# A minibinder against a dehydratase medium subunit

The starting design is a 90-residue helical minibinder that sits against a helix and neighboring loops and strands of its target, the dehydratase medium subunit from Sporomusaceae. All structures and binding outcomes here are computed, not measured.

Target sequence: MQAGQTVTKPSITLCVHIHEGCEQKLREIQAGIEEEGVPCTVLPETEPDCIALACKGASLSQLGVGIGISSSGLCIHHHKLPANEPLFVLQGTGNGSEWRRFGYNAARLIKGIPFKNGDPSPAATGEPDLTRVVREIVLKILKETAQTMGR

Starting binder: SLSFHNGFMSKEDIKTFLELLDEIMEEAHPKLAASEEYKKFRQELLQGIVQYQMVGGEKGKEVFEENVKNLLGEKNAKEFVDDFLEEYNQ

Backbone model:
Amino acid sequence: MQAGQTVTKPSITLCVHIHEGCEQKLREIQAGIEEEGVPCTVLPETEPDCIALACKGASLSQLGVGIGISSSGLCIHHHKLPANEPLFVLQGTGNGSEWRRFGYNAARLIKGIPFKNGDPSPAATGEPDLTRVVREIVLKILKETAQTMGR
Amino acid sequence: SLSFHNGFMSKEDIKTFLELLDEIMEEAHPKLAASEEYKKFRQELLQGIVQYQMVGGEKGKEVFEENVKNLLGEKNAKEFVDDFLEEYNQ
Repeated sequence: MQAGQTVTKPSITLCVHIHEGCEQKLREIQAGIEEEGVPCTVLPETEPDCIALACKGASLSQLGVGIGISSSGLCIHHHKLPANEPLFVLQGTGNGSEWRRFGYNAARLIKGIPFKNGDPSPAATGEPDLTRVVREIVLKILKETAQTMGR
Repeated sequence: SLSFHNGFMSKEDIKTFLELLDEIMEEAHPKLAASEEYKKFRQELLQGIVQYQMVGGEKGKEVFEENVKNLLGEKNAKEFVDDFLEEYNQ
């Protein structure tokens, strides 16, 4: 019988490098994940870099989502992303609402619903040159990549 | 091709796309490429692409728009995502 292995439900993997205050961070992150109804698993780790931790967590997670937690910061990663391209990074200690947001945004990634942003971006208020420049470059890349990649 | 719904952008596609974006930005607009505004837009674009792949369809398009709206504004986000998906799905 396949008794105990039913508890291997897919979960978000939280990789934590123990540091002062990490217990409070863990409680808030887990609360954010649980608020969205997604299971999570916590693994202690020796890696001090939160991006590397998140990448490892994503690779271990059957859901493909990992959260790295260390004194250097917080990171959400996905197993389909290059290791150096994390999805979210908070550098430094942060605060409780930021910790909670990392939790529910990781869960919202799984659920396919929009992320909740914390603070409004000043850049969203009108950098027309940035908007125009990046849009033109992005569309150029897509057009040329489709032609040259031969996919 | 890149237009397949289930494999919108592979890990390698994302890497190539972001490397090209950074290279062209650094060459054409080096001060802008180093700015926090560009780094934030780049991050929100990545978030939008990933969420679009998770959701797909019209709902996925709306989620993509929401992820870039804070930087581009609502109208520009919709136009950008329309153009993005049109080019990618050729």

Binder helices 1 and 5 meet the target helix carrying V138, I141 and L142. Binder helices 3 and 4 cover the region around target L81, L87 and F115. Each mutant is made from, and compared with, the best design so far, called the reference.

## The target helix and neighboring strand

Binder I14 touches target L81, binder L20 meets target I141, and binder F84 rests on target V138 and L142. True or false: I14Q+L20K+F84Y would cost the binder some predicted binding?

True, predicted binding falls, and the start remains the reference. Binder K20 and Y84 keep the old contacts, while Q14 only grazes target L81 and P82. Poorer nonpolar packing may be responsible, but the three effects cannot be separated.

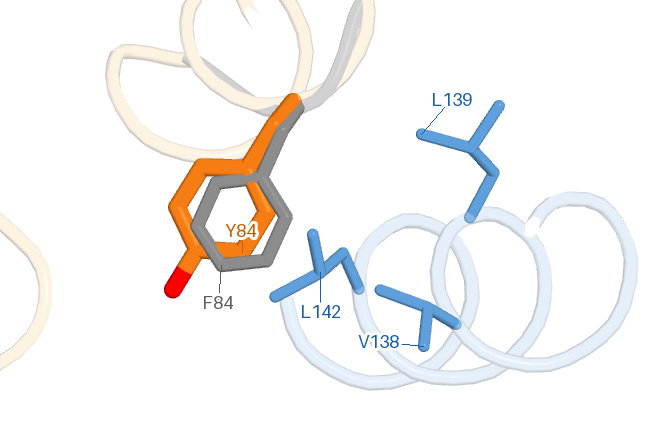
F84Y beside target V138, L139 and L142, with the old side chain gray, the new one orange and target residues blue. These views use one predicted model apiece and draw its polar contacts as dashes; the text goes by what most predictions agree on, which may be fewer bonds.

Binder I24 lies against target I137 and I141. Binder Q47 and Q51 hydrogen-bond to the target backbone at L87 and I113, respectively, and both touch target F115. Judge I24Y+Q47K+Q51S: does predicted binding drop?

No, it climbs, and this mutant becomes the reference. Binder Y24 adds contact with target K140 and a hydrogen bond to target E144. Both backbone bonds disappear, though binder K47 still lies along target L87, F88 and F115. Tyrosine's reach could explain the gain, but its contribution is not isolated.

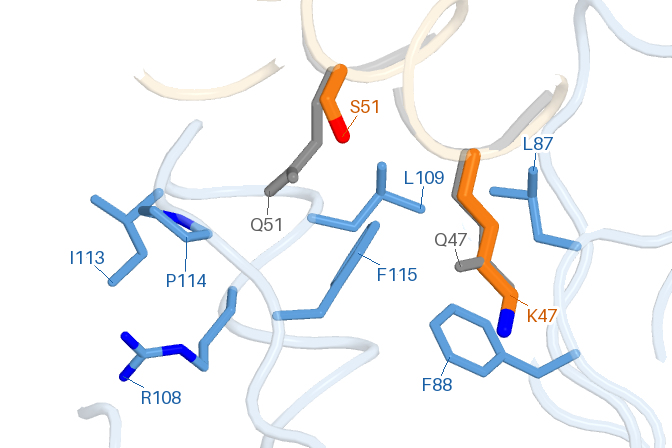
Q47K and Q51S near target L87, F88, I113 and F115.

Binder Q43 hydrogen-bonds to the backbone of target P86 and L87, binder V50 touches target L81 and L87, and binder V63 meets target I113 and P114. Does Q43Y+V50E+V63K reduce affinity?

Yes, predicted affinity decreases sharply, so the reference stays. The binder shifts, and none of the new residues holds a steady target contact. Placing a charge between target leucines is one plausible cause.

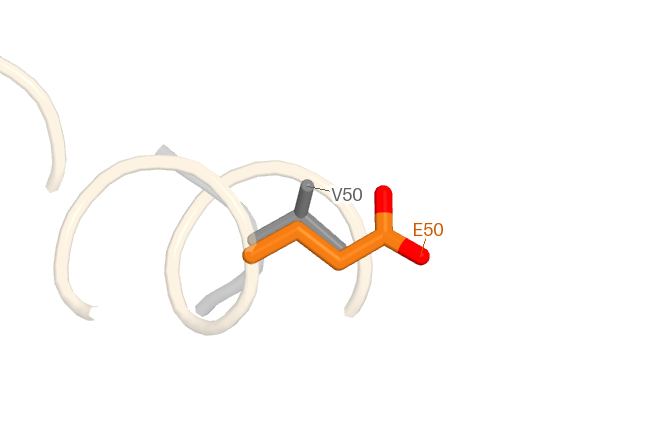
V50E, with the old binder overlaid on the new pose and no target residue near enough to draw.

## Around target L130 and the loops

In the reference, binder L71 has no consistent target contact. What does L71I do to the strength of the complex?

Nothing notable is predicted, and the mutation is not kept. Binder I71 only brushes target S121 and L130, suggesting a peripheral position.

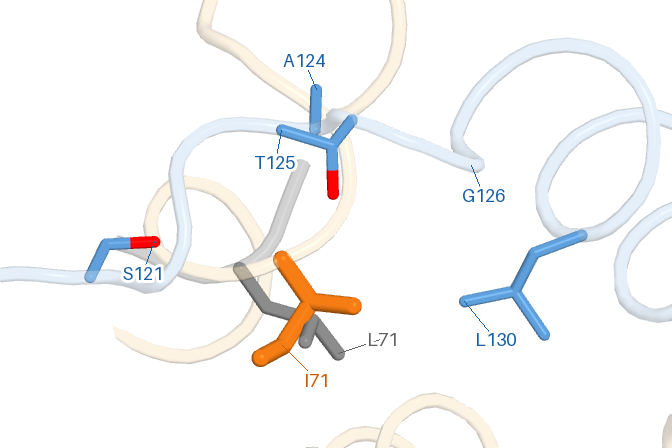
L71I near target S121, A124 and L130.

Binder L2 has no lasting target contact, binder K47 lies along target L87, F88 and F115, and binder V50 touches target L81 and L87. Does L2D+K47M+V50I weaken or strengthen binding?

It greatly weakens predicted binding and is set aside. Binder D2 stays unengaged, M47 retains only target F115, and binder I50 trades target L87 for H78 and K80. Disturbed packing along the target strand may matter, although no single mutation can be blamed.

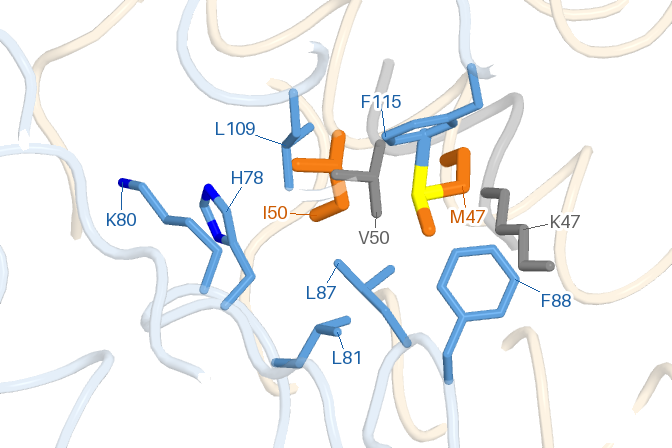
K47M and V50I among target H78, K80, L81, L87, F88 and F115.

Binder V55 rests against target G112. True or false: V55I would cost the binder some binding?

True, the model predicts a loss, so valine stays. Binder I55 still meets target G112, but binder V63 loses target I113 and binder N67 loses target F115. The extra bulk may nudge this target loop away.

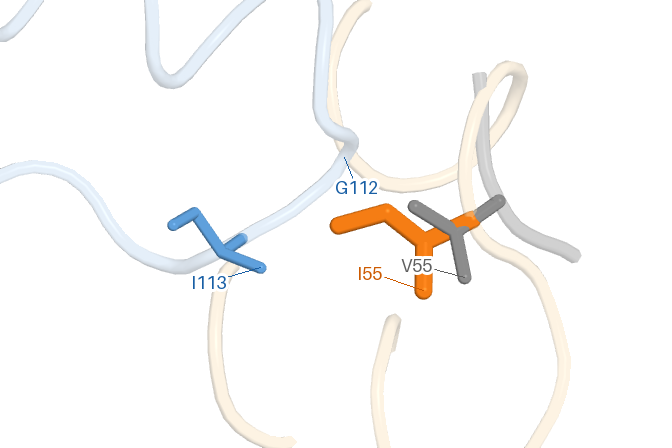
V55I beside target G112 and I113.

Binder L71, again, makes no steady contact with the target. Judge L71A: does binding drop?

No, predicted binding holds steady, and the reference is unchanged. Binder A71 skims target L130. With both isoleucine and alanine tolerated, side-chain size seems to matter little here.

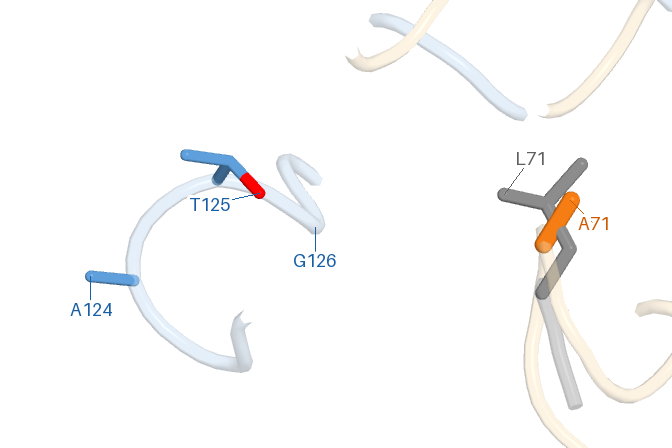
L71A near target A124, T125 and G126.

Binder L18 leans on target E85. Does L18V reduce affinity?

Yes, predicted affinity falls steeply, and leucine is retained. Binder V18 still touches target E85, while binder L46 loses target L87 and binder M54 loses target L109. These changes hardly explain so large a drop. Valine, shorter and less suited to helices, may unsettle the binder's own packing.

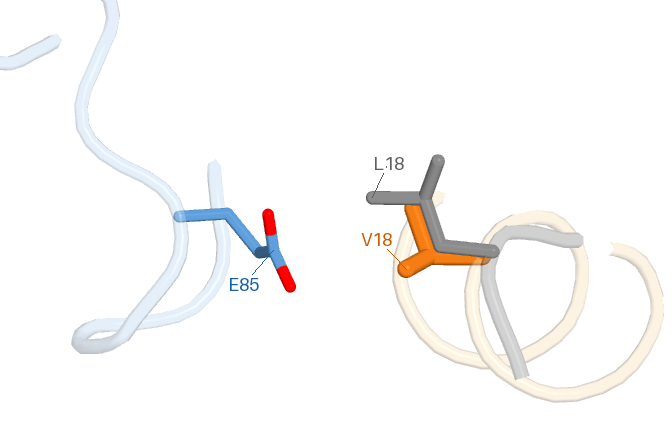
L18V beside target E85.

Binder L72 contacts target T131. What does L72M do to the strength of the complex?

Its computed strength stays about the same, and the reference stands. Methionine also meets target T131, so one flexible nonpolar side chain apparently substitutes for another.

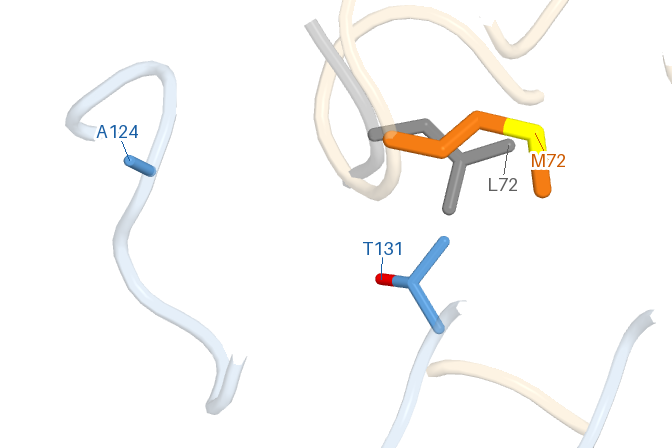
L72M near target A124 and T131.

## The loops at target L81 and P114

Binder K11 hydrogen-bonds to the backbone of target H79 and lies along K80, L81 and P82 in that loop. Binder N70 touches target N117, while binder D83 forms a salt bridge with target R135 and meets target L139. Does K11A+N70K+D83E weaken or strengthen binding?

It weakens modelled binding and is not carried forward. Binder K70 and E83 preserve the old contacts, but A11 loses the hydrogen bond and target P82. That makes the missing lysine the likeliest cause, though it is not tested alone.

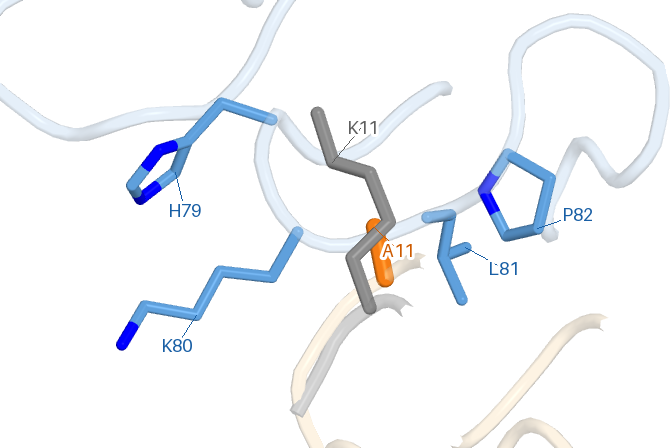
K11A beside target H79, K80, L81 and P82.

Binder V63 sits against target I113 and P114. True or false: V63L would cost the binder some binding?

False, it gains predicted binding and becomes the reference. Binder L63 keeps both partners and also reaches target G112. The longer nonpolar side chain probably covers this loop more fully.

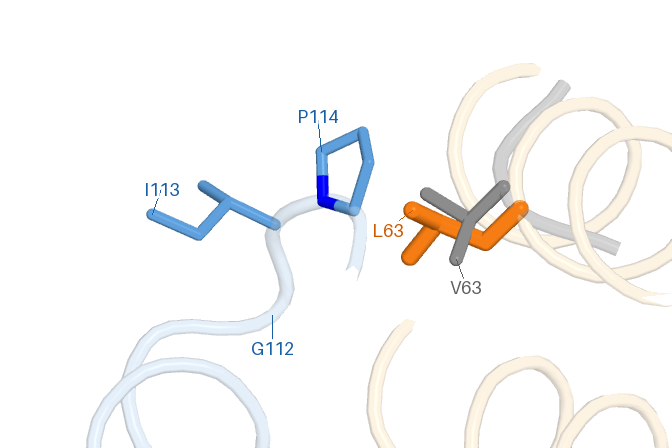
V63L against target G112, I113 and P114.

Binder I14 rests on target L81. Judge I14D: does binding drop?

Yes, predicted binding drops heavily, so isoleucine stays. Binder D14 has no stable partner, the pose moves, and binder K11 loses target H79, K80 and L81. A charged group probably suits this nonpolar spot poorly, consistent with the earlier loss in the mutant containing polar I14Q.

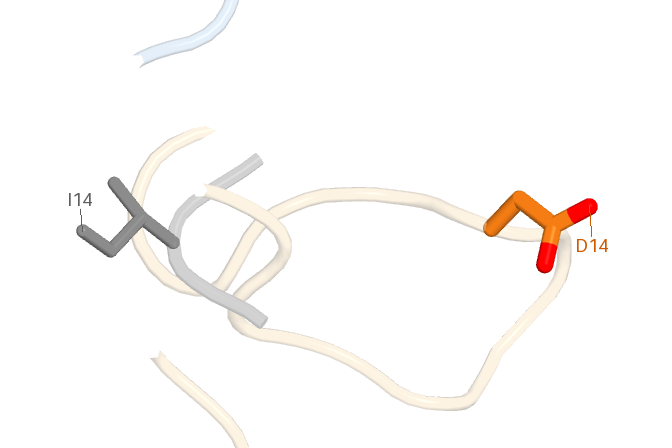
I14D, with the old binder superposed on the new pose and no target residue within drawing distance.

## The target helix and tail

Binder Y88 lies against target R151 and hydrogen-bonds to it through its own backbone. Does Y88Q reduce affinity?

No, predicted affinity seems steady, and the reference is kept. Binder Q88 gives up target R151 and only grazes target L142, suggesting that this tail contact is dispensable.

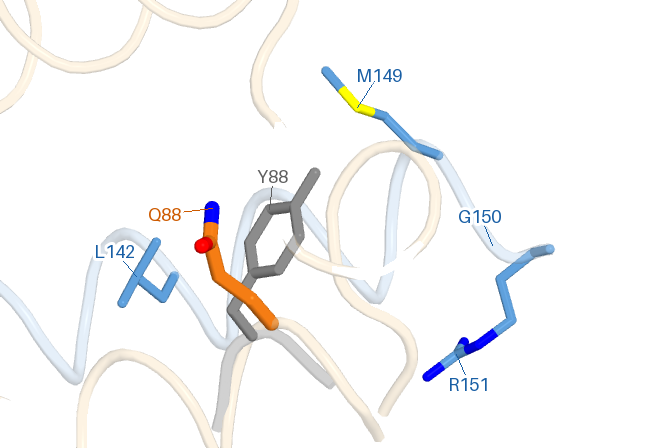
Y88Q near target L142, M149, G150 and R151.

Binder K15 touches target P82, binder M25 covers target V133 and I137, and binder Y88 meets target R151. What does K15Y+M25Q+Y88Q do to the strength of the complex?

It greatly weakens the modelled complex and is dropped. Binder Y15 keeps target P82, binder Q25 loses target V133, and binder Q88 again loses target R151. Since Y88Q alone changes little, suspicion falls on the other two mutations, perhaps especially the polar amide at binder position 25, which faces a nonpolar surface.

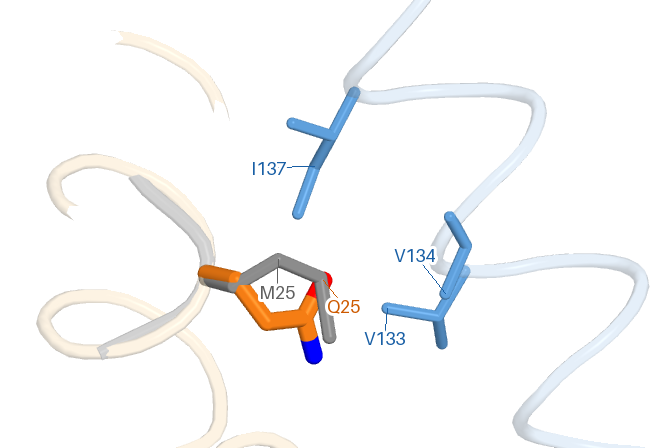
M25Q beside target V133, V134 and I137.

Binder Y24 spans target I137, K140 and I141 and hydrogen-bonds to target E144. Binder E37 touches target L130, and binder N76 meets target T131. Does Y24I+E37K+N76D weaken or strengthen binding?

It weakens predicted binding, leaving the reference in place. Binder K37 gains a salt bridge with target E127 and binder D76 keeps target T131, but binder I24 loses target K140 and E144. This again suggests a useful tyrosine, without isolating it.

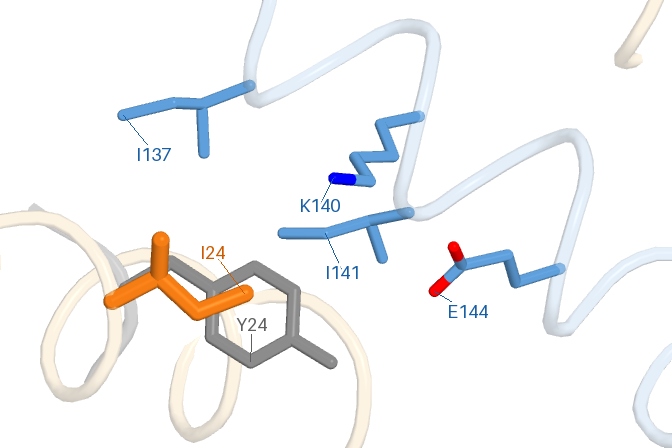
Y24I beside target I137, K140, I141 and E144.

## The whole interface

The best design overall is the start plus I24Y+Q47K+Q51S+V63L. Its predicted binding is far better than the start's, and its interface is modelled with confidence.

Final binder: SLSFHNGFMSKEDIKTFLELLDEYMEEAHPKLAASEEYKKFRQELLKGIVSYQMVGGEKGKELFEENVKNLLGEKNAKEFVDDFLEEYNQ

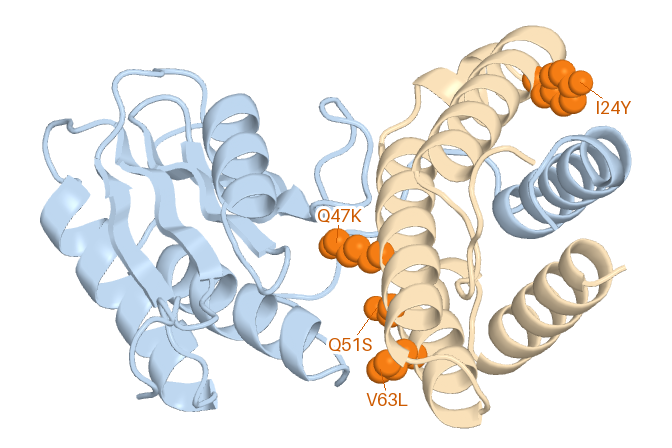
The final complex, with the target pale blue, the binder pale orange and side chains that differ from the start as orange spheres.

The predictions favor closely fitted nonpolar side chains against the target's loops. Single mutations give the clearest evidence: binder I14 on target L81, binder L18 by target E85, binder V55 on target G112, and binder L63 across target G112 to P114.

Combined mutations more tentatively support an aromatic hydrogen-bond donor at binder position 24, methionine at 25, compact valine at 50, and lysine at 11 to reach the target backbone. Binder F17, F80 and F84 also cover the target helix, and binder E79 and D83 pair with target R135, though their individual importance is untested.

Binder positions 71, 72 and 88 tolerate the substitutions tried. The predictions disfavor aspartate at binder position 14, valine at 18 and isoleucine at 55, and, less certainly, charge or extra bulk at 50 and a polar side chain at 25.